# Side-chain chemistry at a nanobody interface with GPN-loop GTPase 3

A surface that mixes acidic and hydrophobic side chains poses a double problem: a binder must cover the nonpolar groups without stranding the neighbouring carboxylates away from water or a polar partner. The site examined here, a largely helical patch on GPN-loop GTPase 3 from flowering plants (Mesangiospermae), is such a surface. All structures and outcomes below are computational predictions, and no binding has been measured.

Target sequence: MGYAQLVIGPAGSGKSTYCSSLYQHCETVGRTIHMVNLDPAAEHFSYPVSTDIRELISLDDVMEELGMGPNGGLIYCMEHLEDNLDDWLDEQLEGYLDDDYLVFDCPGNFLYSCLCVLNVVVGYVELDYYSYHTWP

Starting nanobody: EVQLVESGGGLVQPGGSLRLSCAASDYIGEYYAEGWYRQAPGKGREFVAAILKRGRPIYADSVKGRFTISRDNSKNTVYLQMNSLRAEDTAVYYCAAHRIRRSSSSYWGQGTQVTVSS

In silico complex, binder last:
Amino acid sequence: MGYAQLVIGPAGSGKSTYCSSLYQHCETVGRTIHMVNLDPAAEHFSYPVSTDIRELISLDDVMEELGMGPNGGLIYCMEHLEDNLDDWLDEQLEGYLDDDYLVFDCPGNFLYSCLCVLNVVVGYVELDYYSYHTWP
Amino acid sequence: EVQLVESGGGLVQPGGSLRLSCAASDYIGEYYAEGWYRQAPGKGREFVAAILKRGRPIYADSVKGRFTISRDNSKNTVYLQMNSLRAEDTAVYYCAAHRIRRSSSSYWGQGTQVTVSS
Repeated sequence: MGYAQLVIGPAGSGKSTYCSSLYQHCETVGRTIHMVNLDPAAEHFSYPVSTDIRELISLDDVMEELGMGPNGGLIYCMEHLEDNLDDWLDEQLEGYLDDDYLVFDCPGNFLYSCLCVLNVVVGYVELDYYSYHTWP
Repeated sequence: EVQLVESGGGLVQPGGSLRLSCAASDYIGEYYAEGWYRQAPGKGREFVAAILKRGRPIYADSVKGRFTISRDNSKNTVYLQMNSLRAEDTAVYYCAAHRIRRSSSSYWGQGTQVTVSS
């Protein structure tokens, strides 16, 4: 049985700093944690990413190859995720241990991404709670 | 292999309308965006509009409100209704179908000329 946390918040809410602090704390106490990026528009991370949605679809690739603007490109990414996230994430998670701690770094428009993640994770691990974090 | 054939181009006066069609020779599988690009003389190819698998349309800012993209799945055909045409809409219009990531593939039509002129 594993544990999962969804980290949700708008851009600039301290979400990246929270994820970095959580990773560092888990390293200090010796707890294995896997950071999962679910934002196809993510640029860089201050923590190691074990599973990265940009390997499935990235906004930069969509804008460059299709010529769409950022808003249209993000819509494309989200529909692509809705169709493909279940199978891709299931494949990615097969390698994790039963006691692993997964943290999902969700995009700023989190509602859509959270529903996709919830549909996958419910069949895999017991999801104990949602968490929304605003930097204090 | 999928082939795309455009039709419906022609000469039209400013303010006029045209409807472009793009017929596909076979069903384009999941994850494809089907849409339209255009290339004016001396310019690069630019995005015009696309319709996603679930039917969501995406438009370039320059055509939003004037152009409407739609799809008839029973005919494997995508349409571009172009209203309120302007001289700057003059271009060769290409139909395209795309898949992104790792095994990116694109299918392109041969193009149809649209000329907006008095």

Residues are numbered sequentially along each chain, not by an antibody scheme. Changed residues always belong to the binder, and their contact partners to the target. Each mutant is made from, and compared with, the best design so far.

## The helical face around the target's Glu79

The first mutant is Arg56Asn + Arg101Met. Arg56, in CDR2, rests against Ile75, while Arg101, in CDR3, only grazes the target's Leu56. The pair seems to enhance predicted affinity and is kept. Asn56 retains Ile75 and hydrogen-bonds to Glu79, Met101 lies against His80, and the binder's Arg54 gains a backbone hydrogen bond to Glu79. Neither original arginine forms a salt bridge, so their charges may be dispensable.

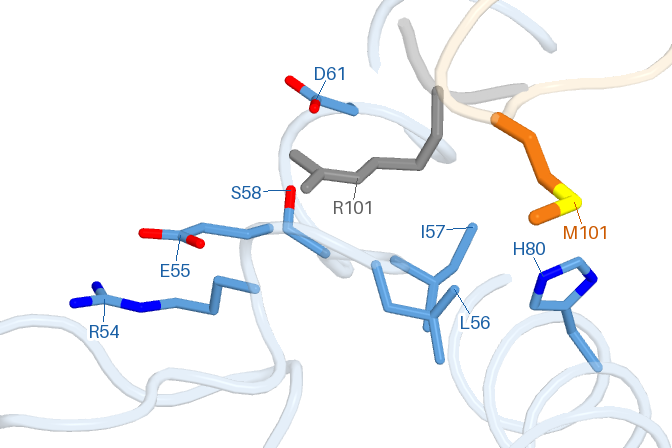
Arg101Met near the target's Leu56, Ile57 and His80, with the old side chain in gray, the new one in orange and target residues in blue. The close-ups each come from a single predicted structure, whose polar contacts are dashed; the discussion ignores those that don't recur across predictions.

Consider next Tyr32Leu + Leu52Val. Tyr32, in CDR1, has no lasting contact, whereas Leu52, in CDR2, meets Ile75, Tyr76 and Glu79. The combination is predicted to help binding and is carried forward. Leu32 settles against Tyr76, Glu79 and His80, and Val52 gives up Tyr76. The binder's Asn56 loses its hydrogen bond, but its Lys53 now touches Glu79 and its Arg54 forms a salt bridge there. The smaller valine may leave room for Leu32 on the same helix.

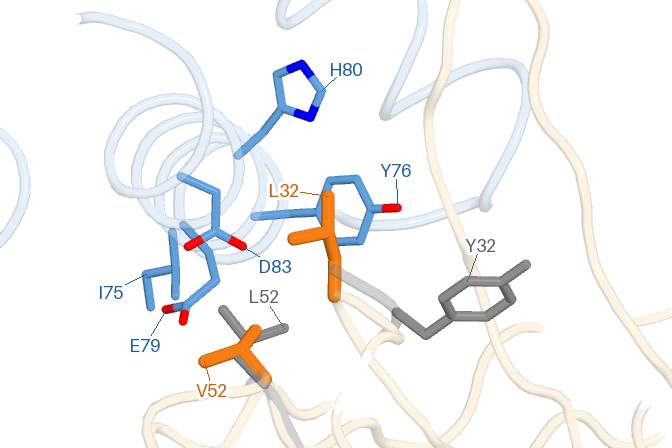
Tyr32Leu + Leu52Val beside the target's Ile75, Tyr76, Glu79 and His80, with the old binder laid onto the new pose.

## CDR3 and the flanks of the site

In Arg99Gly + Ser103Leu, the arginine being replaced only brushes Tyr76 and the serine has no stable partner. The model indicates probably no real difference in affinity, and the mutant is set aside. Gly99 makes a backbone hydrogen bond to Tyr76 and Leu103 reaches Glu65 and Tyr76, but the binder's Ile100 leaves His80. These gains and losses may cancel.

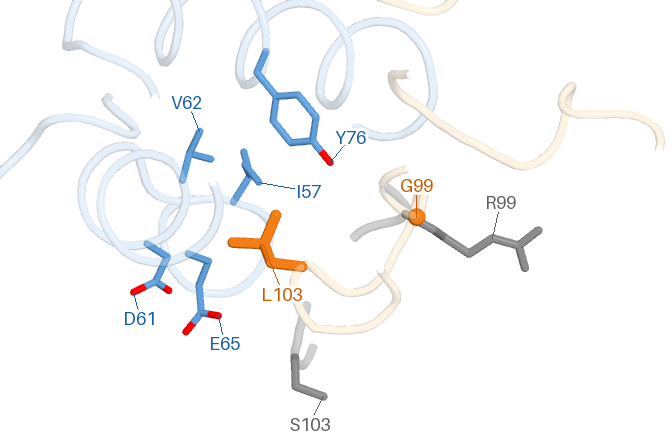
Arg99Gly + Ser103Leu near the target's Val62, Glu65 and Tyr76, with the old binder laid onto the new pose.

Arg99Gly + Met101Lys + Ser103Leu repeats that pair and also replaces Met101, which by now has no persistent contact. The triple mutant seems to enhance computed affinity and becomes the best design so far. Lys101 makes a backbone hydrogen bond to His80, and Leu103 lies across Asp61, Val62, Glu65, Leu66 and Tyr76. The binder's Ile100 moves from His80 to Asp83 and gains a backbone hydrogen bond to Asn84. Only the lysine distinguishes this mutant from the previous one, so it makes the difference in this background, perhaps by reseating the loop beside an acidic surface.

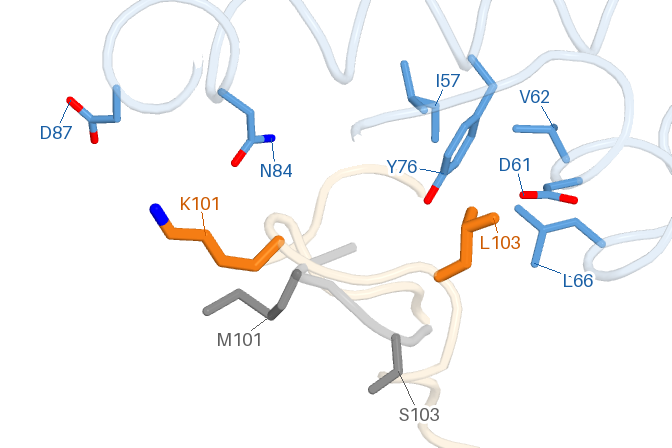
Met101Lys + Ser103Leu among the target's Val62, Leu66, Tyr76, Asn84 and Asp87, with the old binder laid onto the new pose.

## The hydrophobic centre and its acidic rim

We turn to Val52Leu + Lys101Arg. Val52 touches Ile75 and Glu79, and Lys101 has its backbone bond to His80. The pair is expected to hurt binding and is dropped. Leu52 regains Tyr76, and Arg101 gains a hydrogen bond to Asn84 and a salt bridge to Asp87. However, the binder's Lys53, Ile58 and His98 lose Glu79, Ile75 and Tyr76, respectively. New contacts at the changed positions apparently do not repay a looser fit around them.

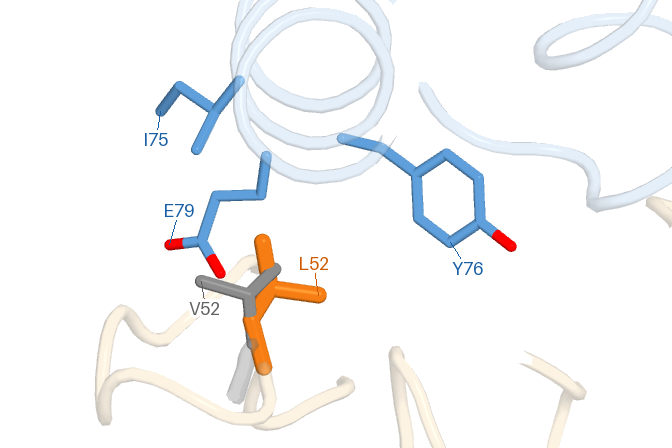
Val52Leu beside the target's Ile75, Tyr76 and Glu79.

Leu32Gln + Arg54Lys replaces the leucine covering Tyr76, Glu79 and His80 and the arginine that pairs with Glu79, Glu82 and Asp83. The prediction is a probable loss in affinity, so neither is kept. Gln32 retains the leucine's neighbours and adds hydrogen bonds to His80, Asp83 and the Glu79 backbone, but Lys54 keeps only the Glu82 salt bridge. Lysine may be unable to span the acids as a broad guanidinium group does, and burying glutamine's amide may carry its own cost.

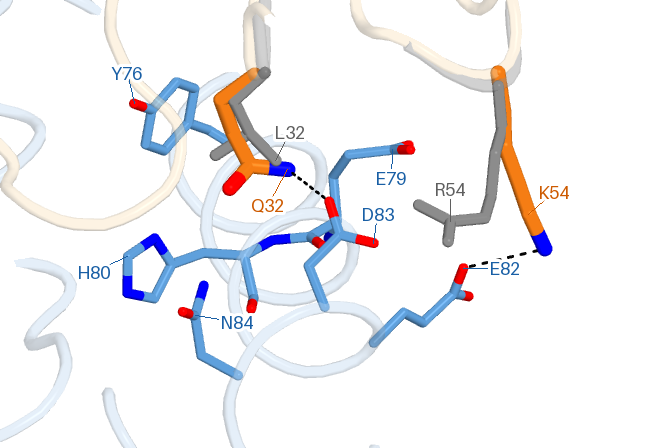
Leu32Gln + Arg54Lys with the target's Tyr76, Glu79, His80, Glu82 and Asp83.

In Lys53Arg + Ser106Ile, the original lysine touches Glu79 and pairs with Asp83, while the CDR3 serine has no regular partner. The changes seem to leave predicted affinity intact and are not adopted. Arg53 preserves the salt bridge and makes a backbone hydrogen bond to Glu79, while Ile106 merely skims Leu66. Either cation appears to serve at position 53.

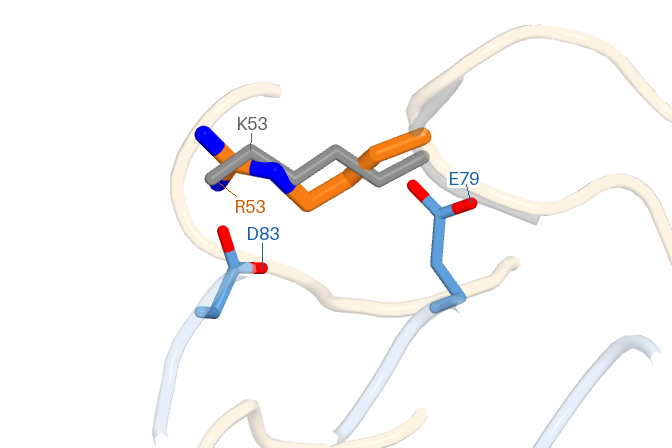
Lys53Arg beside the target's Glu79 and Asp83.

Now take Ala33Tyr + Val52Tyr. Ala33, in CDR1, sits against Tyr76, and Val52 against Ile75 and Glu79. The pair is predicted to hurt binding severely and is discarded. The model finds no reliable placement for the binder, so new contacts cannot be assigned. Two aromatic rings probably overfill the space held by small side chains.

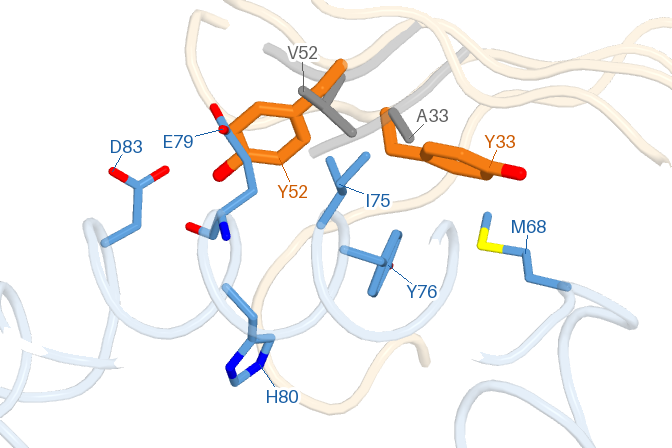
Ala33Tyr + Val52Tyr laid onto the earlier design's pose, near the target's Ile75, Tyr76 and Glu79.

Leu32Ala + Val52Leu shortens the side chain over Tyr76, Glu79 and His80 and lengthens the one beside Ile75 and Glu79. The computed result is probably a loss in affinity, and the mutant is rejected. Ala32 keeps only Tyr76, which Leu52 also reaches. As in the previous Leu52 mutant, the binder's Lys53 loses Glu79 and its Ile58 loses Ile75; here its Arg54 also loses the Glu79 salt bridge. The recurrence suggests that leucine at 52 displaces its neighbours, although that change is never tested alone.

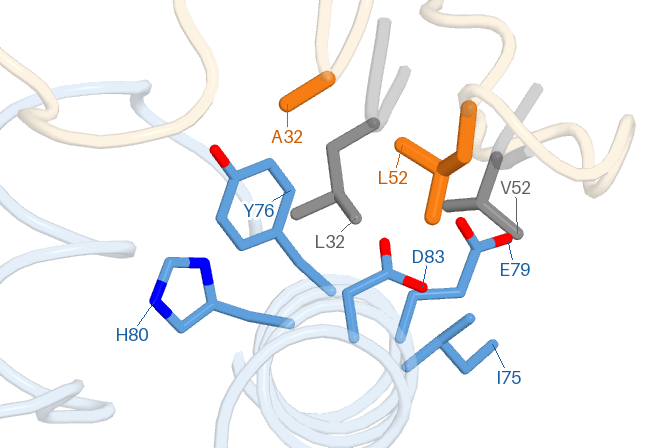
Leu32Ala + Val52Leu against the target's Ile75, Tyr76, Glu79 and His80.

## CDR2 and the neighbouring loops

In Asn56Arg + Ile58Val, the starting asparagine is only just in touch with Ile75, whereas the isoleucine lies against Met68, Gly72 and Ile75. The pair seems to diminish predicted affinity sharply and is not retained. No dependable complex emerges. Since the starting design accommodates Arg56, the shortened hydrophobic side chain at 58 is the likelier cause, though this remains an inference.

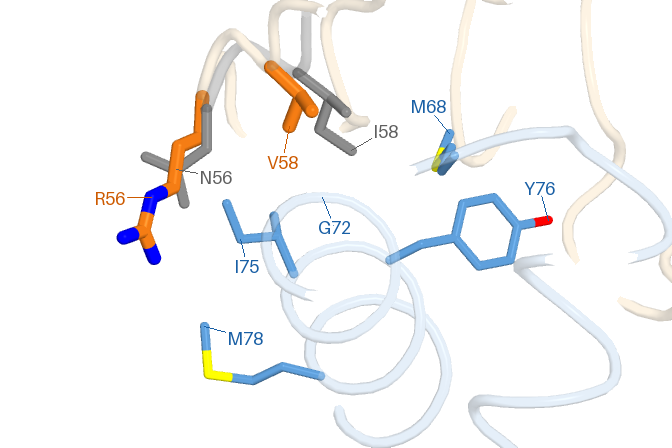
Asn56Arg + Ile58Val near the target's Met68, Gly72 and Ile75.

Consider Arg54Asn + Lys101Thr, which removes the charge facing Glu79, Glu82 and Asp83 and the lysine bonded to His80. It is predicted to hurt binding and is set aside. Thr101 preserves the backbone bond, and Asn54 hydrogen-bonds to Glu79, but the salt bridges are gone. Their loss is a plausible explanation, although the lysine's charge may also matter.

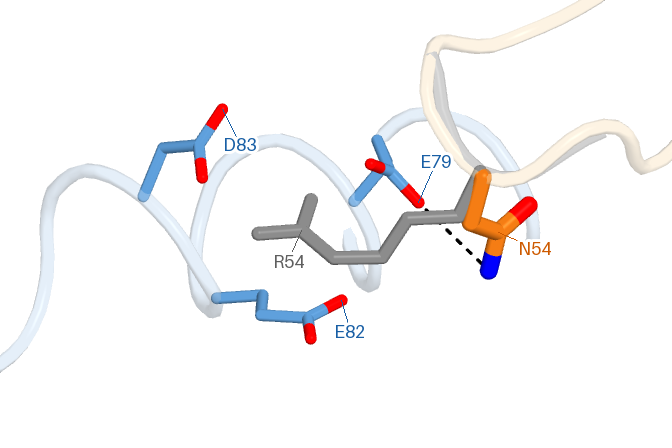
Arg54Asn facing the target's Glu79, Glu82 and Asp83.

Ile58Leu + Lys101Thr alters the same lysine along with the isoleucine over Met68, Gly72 and Ile75. The model points to a large loss in affinity, and the mutant is dropped. Its position on the target cannot be predicted with confidence. Thr101 permits a defined complex in the previous mutant, so suspicion falls on Leu58, whose different branching may fit this patch poorly.

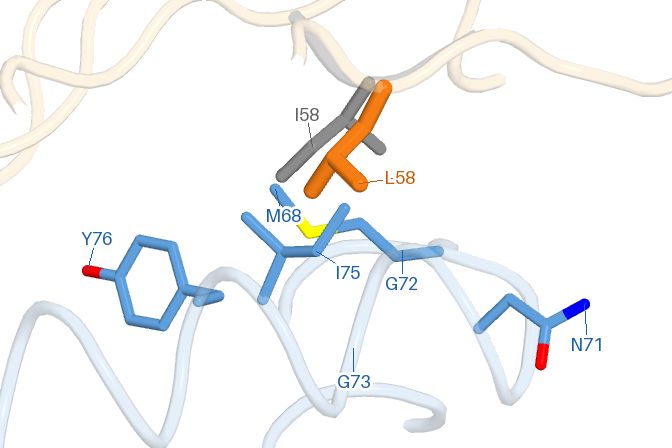
Ile58Leu laid onto the earlier design's pose, beside the target's Met68, Gly72 and Ile75.

Leu32Tyr + Val52Ile enlarges both side chains flanking Glu79, the leucine that also meets Tyr76 and His80 and the valine that also meets Ile75. The pair seems to diminish modelled affinity greatly and is discarded. No trustworthy binding arrangement is found. Crowding is possible, but the starting design accommodates both Tyr32 and a leucine at 52, so size alone does not explain the result.

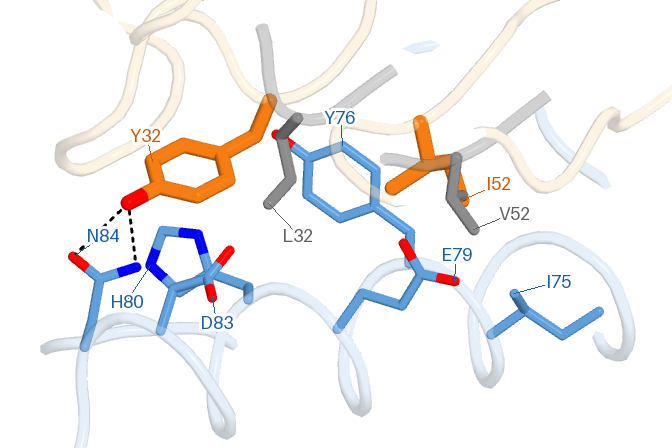
Leu32Tyr + Val52Ile near the target's Ile75, Tyr76, Glu79 and His80.

We come to Ala50Glu + Val52Gly + Lys53Glu, all in CDR2. Ala50 lightly contacts Met68, Val52 meets Ile75 and Glu79, and Lys53 pairs with Asp83. The combination is expected to hurt binding badly and is rejected. The model cannot settle on a complex. Added carboxylates probably repel the acidic target while glycine removes nonpolar contact, but these effects cannot be separated.

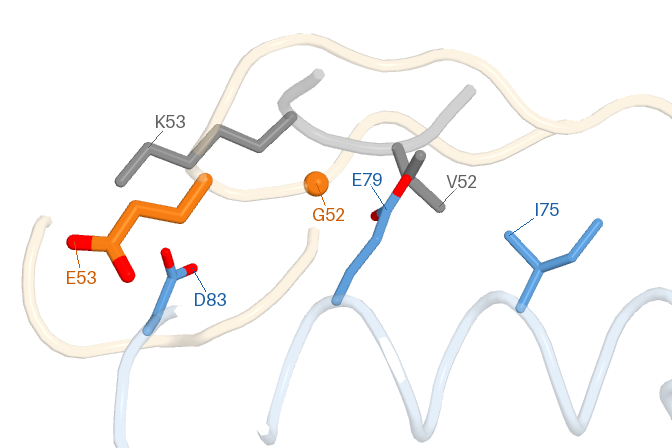
Val52Gly + Lys53Glu near the target's Ile75, Glu79 and Asp83.

Asn56His + Gly99Asp replaces residues that make only marginal contact with Ile75 and Tyr76, respectively. The prediction is probably no real difference in affinity, and the best design so far stands. His56 rests more fully against Ile75, while Asp99 still only grazes Tyr76. Both positions appear peripheral enough to tolerate these changes.

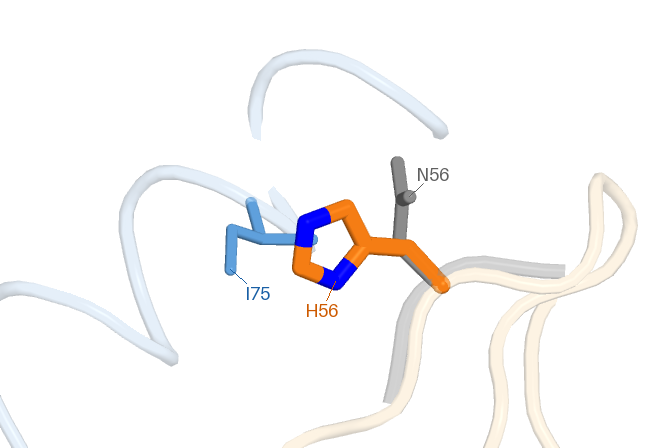
Asn56His beside the target's Ile75.

## What the target asks of a binder

The best design overall carries Tyr32Leu + Leu52Val + Arg56Asn + Arg99Gly + Arg101Lys + Ser103Leu. It is predicted to bind far better than the starting nanobody, although confidence in its interface is moderate.

Final sequence: EVQLVESGGGLVQPGGSLRLSCAASDYIGEYLAEGWYRQAPGKGREFVAAIVKRGNPIYADSVKGRFTISRDNSKNTVYLQMNSLRAEDTAVYYCAAHGIKRLSSSYWGQGTQVTVSS

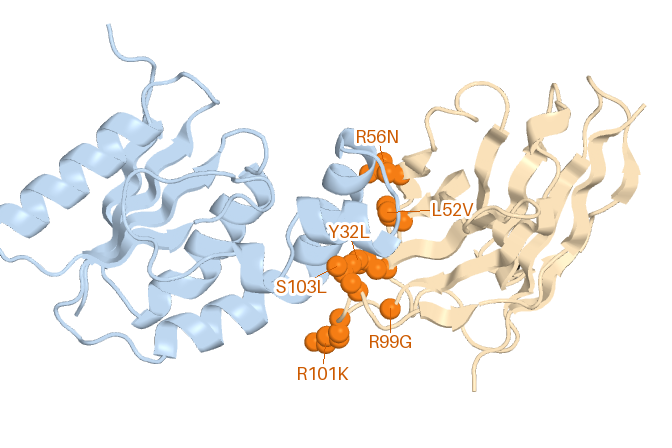
The whole final complex, with the target in pale blue, the binder in pale orange and side chains that differ from the start as orange spheres.

The predictions favor closely fitted nonpolar side chains around the target's Ile75 and Tyr76: Leu32, a small Ala33, a compact Val52 and Ile58, which also covers Met68. The binder's Leu103 and His98 extend this surface toward Leu66. Its framework residues Tyr37 and Phe47, which are never varied, hold the stretch from Leu66 to Met68.

At the acidic rim, the predictions favor arginine at binder position 54 to span Glu79, Glu82 and Asp83, either lysine or arginine at 53, and lysine at 101 alongside Gly99 and Leu103. Positions 56, 99 and 106 appear to allow some variation.

Because the changes come in combination, the cautions are inferences. The models argue against bulk at 33 and 52, against even conservative replacement of Ile58, and against acidic side chains at 50 and 53. Extra hydrogen bonds or salt bridges bring no predicted gain in mutants that also lose established contacts along the Glu79 helix.